# Reshaping a minibinder for Immunity protein 22

The target is Immunity protein 22, from Bacillales.

Target sequence: MRNVVTVWGTTLQSADELADFLTPVYDEDGEVIPSGFLTASGLEWVDEDFFEVHEVQDAEARADFFMYLENEYAMNATLDRKEWPEKLTEEIGKYPHVILLYGNESRYGPINEKLFDLTEGGQEKDSPLVLLAKLVFETEER

Starting minibinder: SQEEMQRRAVRALLEAADREEAPTEEMMHGFADAMGVSEVSHMLIVDRLRRIGETPPEARLEEVMEFLEKIGPMQREFARVYEEVAAEFRAER

A model of the two together, with the target as the first chain:
């Protein structure tokens, strides 16, 4: 089963701004207003239950984040850390926070499957959101 | 230990939902604390649990279980903790 974790750098500083950025709002008719994340990423829909946010501004926090990413998302992967996108390893320190969004191709209920279609480097200028990495890895289907 | 805190927090959420009660602020923050996440992720977890508390009372147990099951693909250690607590919980019902 293929899995993906997308790593997004953000210039948003405050926890309140970030939480609002990731959270959809519903109008008085019950219709969803796309979150700032959906607008900036160009995704039509995500399951927001698969968001994580990590602080990465200082070197110790970055080292902890890289260990976390390796241990939780690359543990059984064929993906060596040295094969991670250069953009991730060299540019992550420019951002106070990163956003993770997980997805998979489970035949029993895929999660955020459109993440596999994302292409790195196609970001709009002045976007609050930059795709730093799309890490694809395989796990056993259960 | 973190595992013990996670077990207690999961149990509290399941038991409250089974009684058709909304999670309290203490329960929501206690669970997010047990997960040991960043401030923003803590806020997202609390917001999600608060929304579960706004669902019809009879749907809350399923909503809590579905939310907790979504963490498993992201965190394998928590997946084991949840599976054990959920099994014990179902056996007691």
């Amino acid at each position: 089963m293929r899995n993906v974790v997308t790593v997004w750098g953000t210039t948003l500083q405050s926890a309140d701004e970030l939480a609002d950025f990731l959270t959809p709002v519903y109008d008085e008719d019950g219709e969803v207003i796309p979150s700032g994340f959906l607008t900036a990423s160009g995704l039509e829909w995500v399951d927001e239950d698969f968001f994580e946010v990590h602080e990465v501004q200082d070197a110790e926090a970055r080292a902890d984040f890289f260990m976390y990413l390796e241990n939780e998302y690359a543990m059984n992967a064929t993906l060596d850390r040295k094969e991670w996108p250069e953009k991730l390893t060299e540019e992550i320190g420019k951002y106070p926070h990163v956003i993770l969004l997980y997805g998979n191709e489970s035949r029993y209920g895929p999660i955020n499957e459109k993440l596999f279609d994302l292409t790195e480097g196609g970001q709009e200028k002045d976007s609050p959101l930059v795709l730093l990495a799309k890490l694809v890895f395989e796990t056993e289907e259960r | 230990s973190q595992e013990e805190m996670q077990r207690r927090a999961v149990r509290a959420l399941l038991e409250a939902a089974d009684r058709e009660e909304a999670p309290t602020e203490e329960m929501m923050h206690g669970f997010a604390d047990a997960m040991g996440v960043s401030e923003v992720s803590h806020m997202l977890i609390v917001d999600r649990l608060r929304r579960i508390g706004e669902t019809p009372p009879e749907a809350r147990l399923e909503e809590v279980m579905e939310f907790l099951e979504k963490i498993g693909p992201m965190q394998r250690e928590f997946a084991r903790v949840y599976e054990e607590v959920a099994a014990e919980f179902r056996a007691e019902r």

All the structures and binding effects described here are predicted by computer, and none has been measured.

## Where helix 4 meets helix 5

What does Q75→H do in the loop between the binder's fourth and fifth helices? It is predicted to strengthen binding. The glutamine only grazes the target's Y68 and E72, while the histidine rests against Y68 and hydrogen bonds to it. A flat ring with polar nitrogens can do both jobs at once, which may explain the gain. This mutant becomes the template, the design on which further mutations are made.

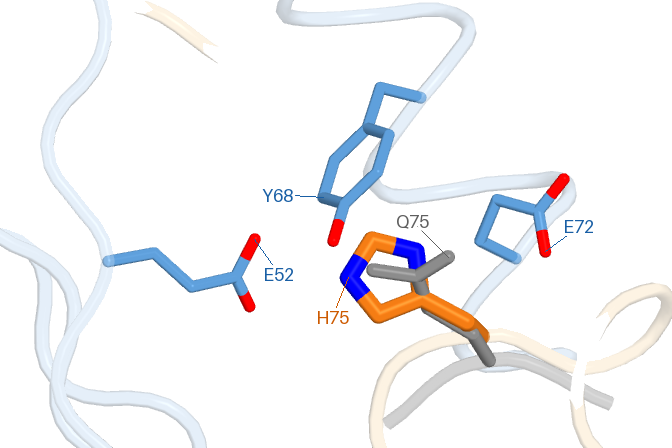
Q75→H beside the target's E52, Y68 and E72, with the old side chain in gray, the new one in orange and target residues in blue. These views use one predicted model apiece and draw its polar contacts as dashes; a bond that most other predictions lack is treated as absent in the text.

How does the binder take P73→A/R76→M, on either side of that histidine? Predicted binding strengthens, and both mutations join the template. The proline lay against the target's Y102, whereas the alanine makes backbone hydrogen bonds with Y102 and R142. Methionine gives up the arginine's contacts with the target's N71, E72 and A74, and merely brushes its M75 and R142.

Meanwhile, the binder's H75 leaves Y68 and hydrogen bonds to the target's E52 and E72. Removing a rigid proline may let this stretch settle differently, but the two mutations arrive together and neither can claim the credit.

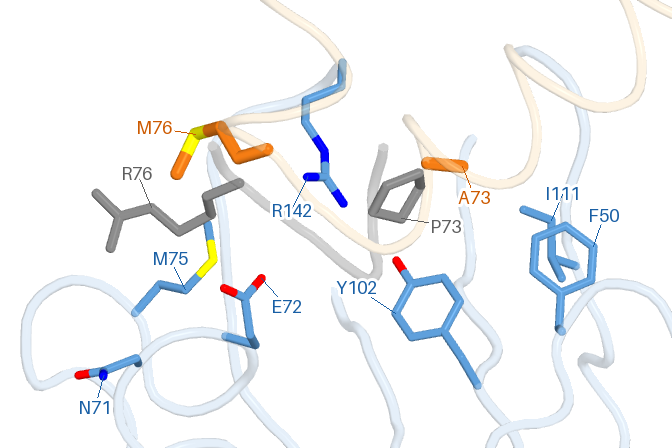
P73→A and R76→M among the target's F50, N71, E72, M75, Y102, I111 and R142.

## Helix 3 and the residues that flank it

What about E39→D/H75→Y, in helix 3 and the loop after helix 4? The pair is predicted to weaken binding sharply. The shorter aspartate no longer rests on the target's A15, yet it keeps a negative charge near the target's E55. Tyrosine lies against the target's E52 and Y68 without the histidine's hydrogen bonds, and the binder's A73 and M74 lose touch with Y102. The bigger ring may displace its neighbors, though either mutation could be responsible. The template stays as it is.

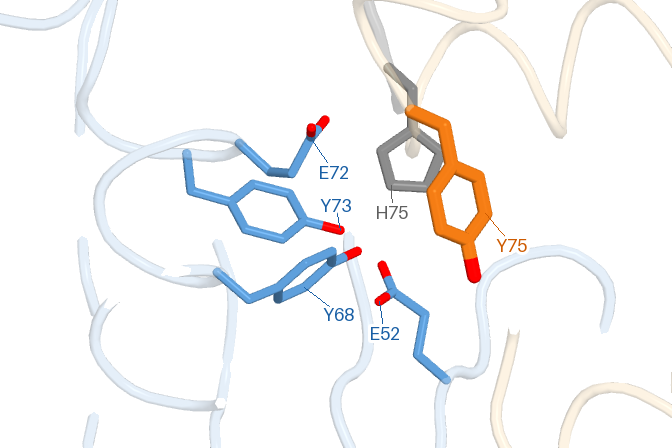
H75→Y with the target's E52, Y68, E72 and Y73.

Can helix 3 accept V40→S/R48→I? The model predicts much weaker binding, with no reliable placement of the binder on the target. In the template, V40 nestles among the target's A15, L18 and V53, and R48 forms a salt bridge with the target's D49. Serine brings a polar hydroxyl to a greasy patch, and isoleucine has no charge to offer an aspartate. Both are plausible costs, and neither mutation is kept.

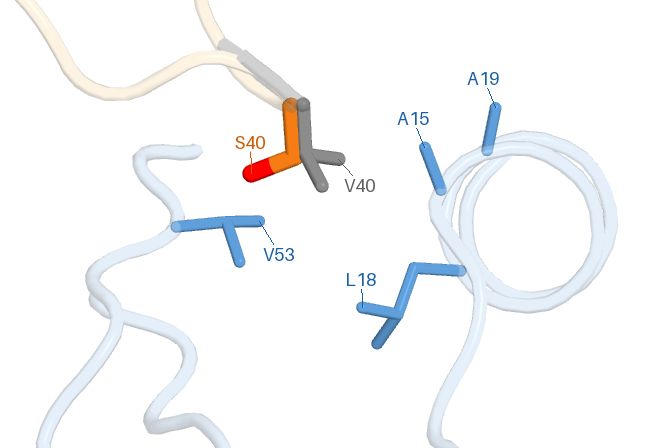
V40→S laid onto the template's pose, near the target's A15, L18, A19 and V53.

And V40→A by itself? Predicted binding is essentially unchanged. Alanine touches the same target residues, A15, L18 and V53, while the binder's M43 picks up the target's A19 and its L44 picks up L22. A smaller nonpolar side chain seems sufficient here, perhaps because its neighbors can close in. With no gain on offer, the template retains valine.

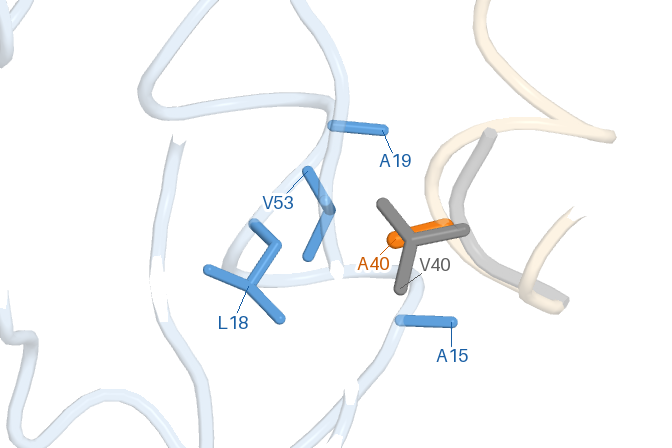
V40→A against the target's A15, L18, A19 and V53.

What follows from S41→Y/A73→L, in helices 3 and 4? Binding is predicted to weaken considerably. The binder's S41 hydrogen bonds to the backbone of V53, in a target strand, and tyrosine replaces that bond with simple contact against E52. Leucine reaches the target's F50 and Y102 but lacks the alanine's backbone hydrogen bonds. The binder's H75 also swaps E52 and E72 for Y68. The added bulk apparently fails to repay the lost polar contacts, and the mutant is set aside.

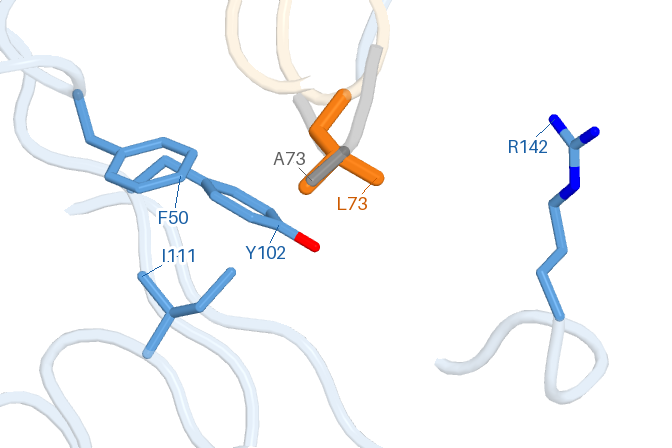
A73→L near the target's F50, Y102, I111 and R142.

How does S41→Q/F67→L fare in the same two helices? It brings a large predicted weakening and is dropped. Glutamine keeps the hydrogen bond to the target's V53 backbone and adds one to that of F51, which looks like a good trade. However, leucine hardly reaches the target's D49, where the phenylalanine rested, and the binder's A73 loses its backbone hydrogen bonds. Either the longer side chain at 41 or the missing ring at 67 could be at fault. An added hydrogen bond does not guarantee a better interface.

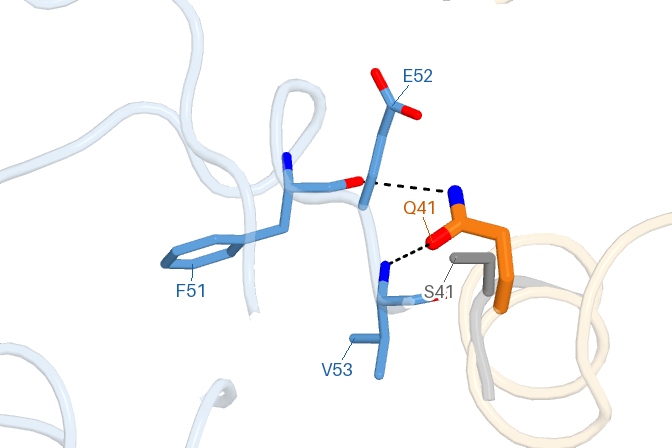
S41→Q alongside the target's F51, E52 and V53.

What happens with E39→A/V40→M, side by side in helix 3? Predicted binding falls steeply, and no trustworthy complex emerges. Alanine removes the charge near the target's E55, but also most of the side chain that leaned on A15. Methionine may be too long for the space among the target's A15, L18 and V53, where valine and alanine both fit. Without a dependable structure that is only an inference, and the template is unchanged.

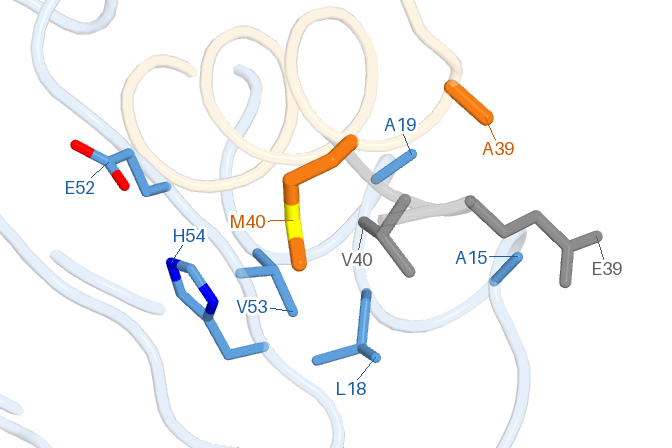
E39→A and V40→M laid onto the template's pose, with the target's A15, L18, A19, E52, V53 and H54.

## The target's acidic loop and the neighboring helix

Does helix 4 tolerate K70→F/A73→G? The pair is predicted to weaken binding severely, leaving the binder's position uncertain. In the template, K70 forms salt bridges with the target's D47 and D49 and lies against F50. Phenylalanine could supply nonpolar contact but cannot pair with the acids. Glycine, for its part, tends to loosen a helix. Neither mutation goes forward.

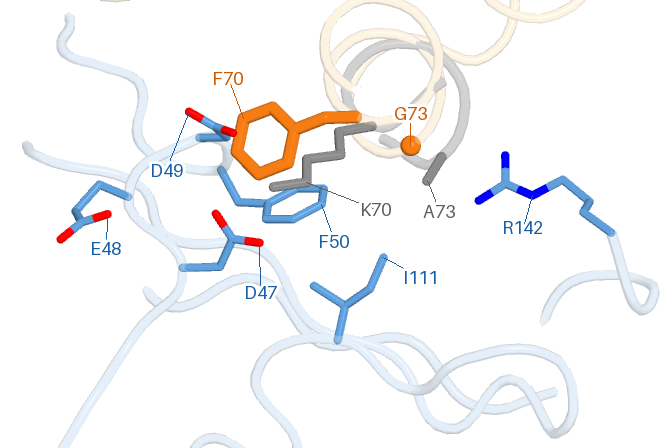
K70→F and A73→G laid onto the template's pose, near the target's D47, E48, D49, F50, I111 and R142.

What does L44→I do in helix 3? It is predicted to weaken binding greatly, although the side chains are isomers. Leucine sits on the target's A19, while isoleucine loses that contact and only skims L22 and V53. The binder's M43 also comes away from the target's D16. Isoleucine branches closer to the backbone, so the likely lesson is that shape matters here as well as greasiness. Leucine stays.

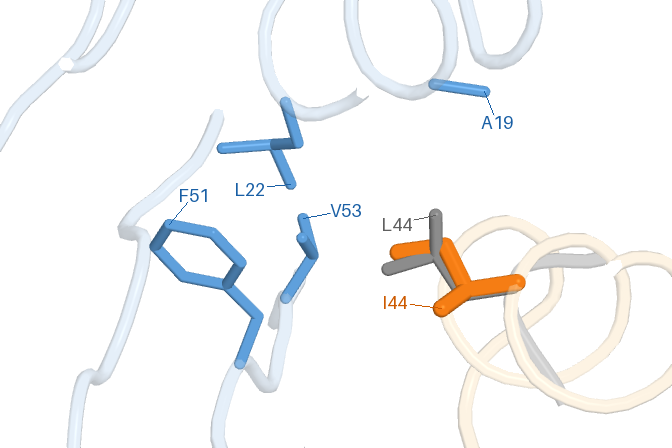
L44→I near the target's A19, L22, F51 and V53.

What comes of F67→Y/H75→N, in helix 4 and the loop beyond it? The prediction shows no real change in binding. Tyrosine rests on the target's D49 as phenylalanine does. Asparagine scarcely contacts the target's E72, so the histidine's hydrogen bonds disappear, as do those of the binder's A73. Elsewhere, the binder's V40 gains the target's A19, and M76 makes a backbone hydrogen bond with E72. These gains may offset the losses, and the histidine's bonds do not appear indispensable. The template is retained.

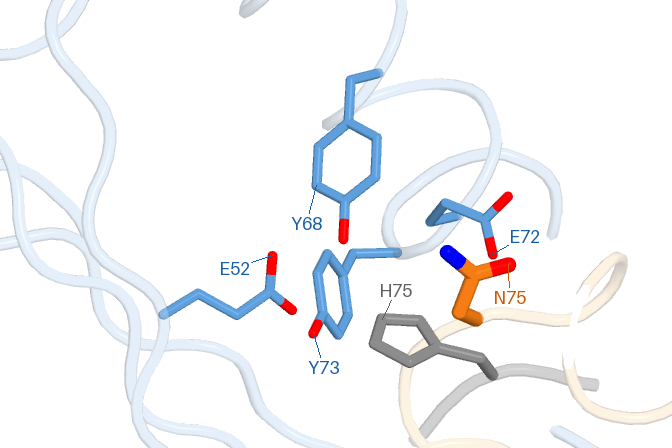
H75→N with the target's E52, Y68, E72 and Y73.

What if the arginine moves from helix 3 to helix 4, through R48→N/F67→R? Much weaker binding is predicted, and the model finds no convincing way to seat the binder. Both original residues touch the target's D49, with R48 supplying a salt bridge. Asparagine is shorter and neutral, and an arginine at 67 does not appear to make up for losing both that bridge and the ring. The mutant is discarded.

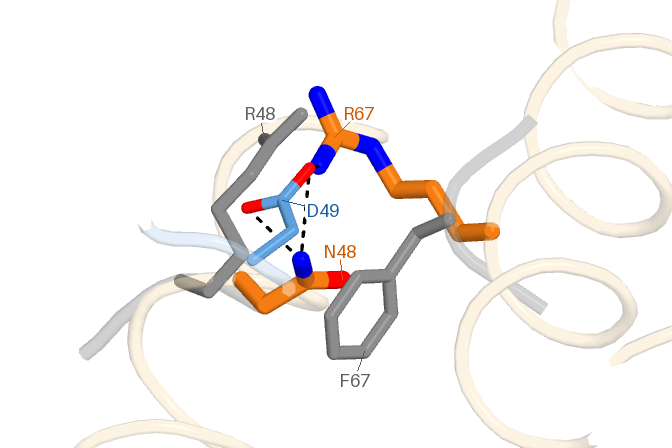
R48→N and F67→R around the target's D49.

How about E39→A/K70→H, again spanning helices 3 and 4? This mutant is predicted to weaken binding drastically, with no credible bound arrangement, and it is not adopted. Histidine is shorter than lysine and mostly uncharged at neutral pH, making it a doubtful partner for the target's D47 and D49. Alanine at 39 has now appeared in two poorly scoring pairs, but never alone, so its own share is unknown.

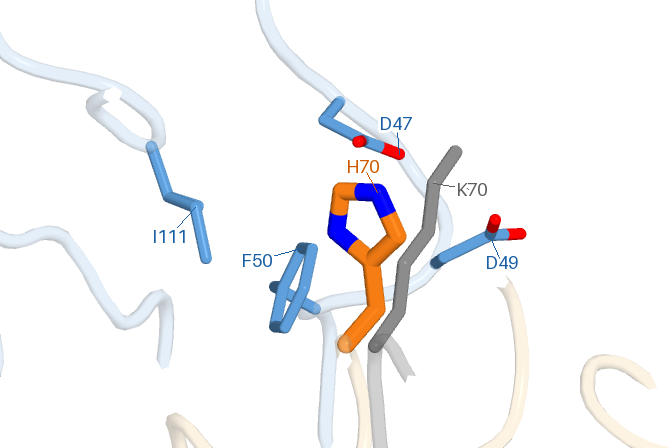
K70→H near the target's D47, D49, F50 and I111.

Where does E39→R/R48→K, within helix 3, leave the binder? Predicted binding stays about level. Lysine preserves both the salt bridge and the close contact with the target's D49, suggesting that either long, positive side chain can serve at 48. Arginine at 39 still leans on the target's A15 and removes the like-charge pairing with E55, but forms no salt bridge there. The pair shows no net benefit, so the template keeps E39 and R48.

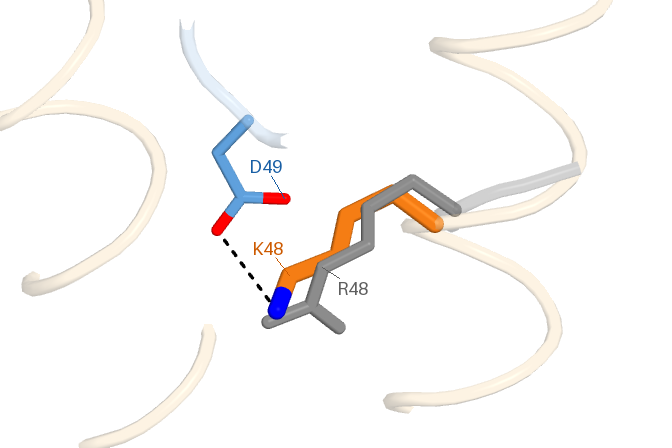
R48→K next to the target's D49.

What is the effect of K70→S alone, in helix 4? A large weakening of binding is predicted. Serine still touches the target's F50, but the salt bridges to D47 and D49 are gone, and a new one between the binder's R51 and the target's E48 does not compensate. This single mutation is the clearest evidence that position 70 needs a long, positive side chain, a reading that also fits the phenylalanine and histidine mutants. Lysine remains.

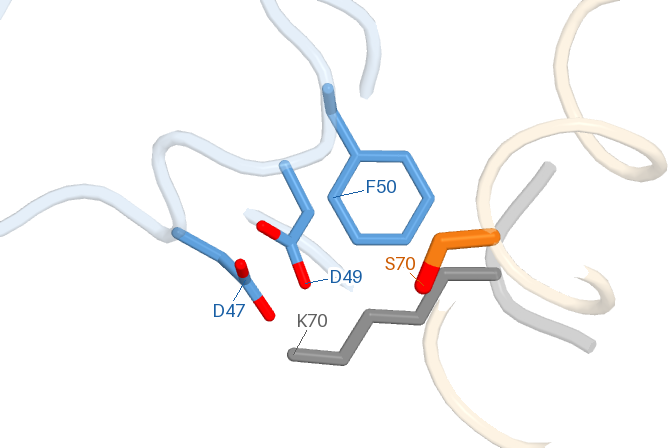
K70→S with the target's D47, D49 and F50.

What do the binder's helices 3 and 4 make of D47→K/M65→E? The pair is predicted to strengthen binding, and it becomes the template. Neither original residue has a steady contact with the target. The new K47 forms a salt bridge with the target's D20, while E65 remains out of contact. Nearby, the binder's V40 and M43 gain the target's A19, and L44 gains L22. Turning an acid into a base opposite D20 may draw helix 3 closer, although an indirect contribution from E65 cannot be excluded.

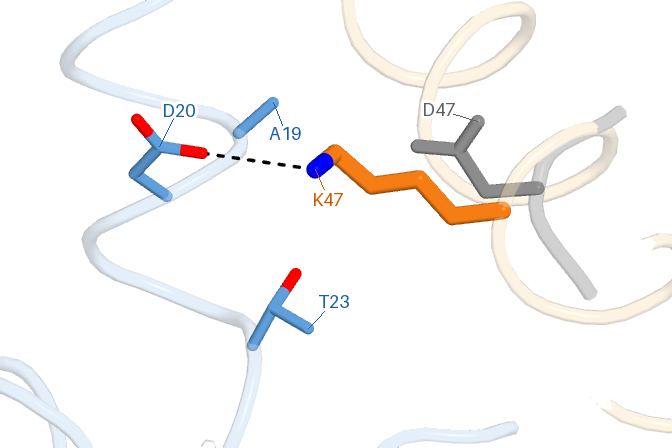
The binder's D47→K near the target's A19, D20 and T23.

How does L44→E/K70→R play out in those same helices? Binding is predicted to weaken substantially, so the template stands. Arginine reproduces the lysine's salt bridges with the target's D47 and D49 and its contact with F50. Glutamate, however, loses the target's L22 and only grazes A19, and the binder's V40 and M43 shed contacts with the same target helix. A charge on this nonpolar patch is the likelier cause, though arginine is not tested alone.

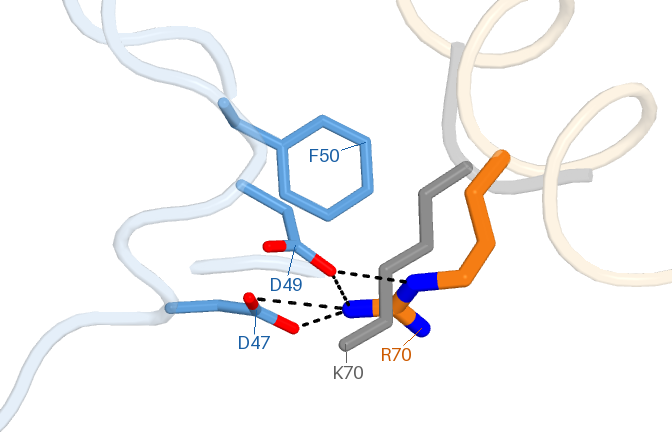
K70→R with the target's D47, D49 and F50.

## The whole interface

The best design carries D47→K/M65→E/P73→A/Q75→H/R76→M. It is predicted to bind far more strongly than the starting minibinder, and its interface is modelled with confidence.

Final sequence: SQEEMQRRAVRALLEAADREEAPTEEMMHGFADAMGVSEVSHMLIVKRLRRIGETPPEARLEEVEEFLEKIGAMHMEFARVYEEVAAEFRAER

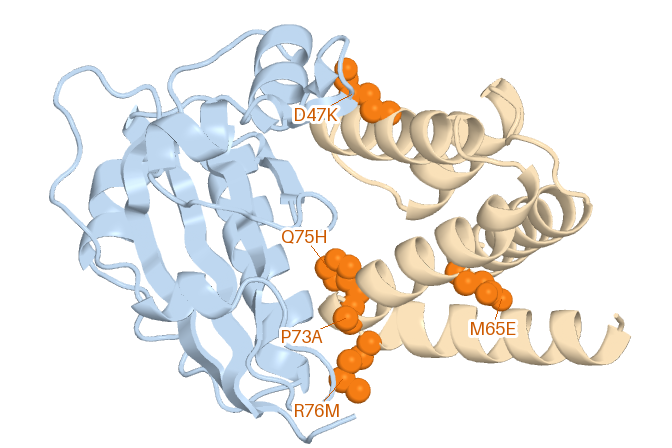
The final complex, with the target in pale blue, the binder in pale orange and the side chains that differ from the start as orange spheres.

Along the binder's helix 3, the predictions favor well-fitted nonpolar side chains against the target's A15, L18, A19, L22 and V53. That means valine or alanine at 40 and leucine at 44, supported by M43. Beside them, the binder's S38 and S41 hydrogen bond to the backbone of the target's V53.

Around that patch, they favor positive charges facing the target's acids: lysine at 70 for D47 and D49, arginine or lysine at 48 for D49, and lysine at 47 for D20. The binder's R51 also pairs with the target's E48. An aromatic ring suits position 67, and M74 covers the target's F50 and Y102. Near the end of helix 4, the favored combination is A73, H75 and M76, with the histidine hydrogen bonding to the target's E52 and E72.

The clearest things to avoid, on these predictions, are isoleucine at 44 and losing the long, charged side chain at 70. A neutral residue at 48, an acid at 44, a polar or long side chain at 40, and extra bulk at 41, 73 or 75 also look unfavorable, though each appears only alongside another mutation.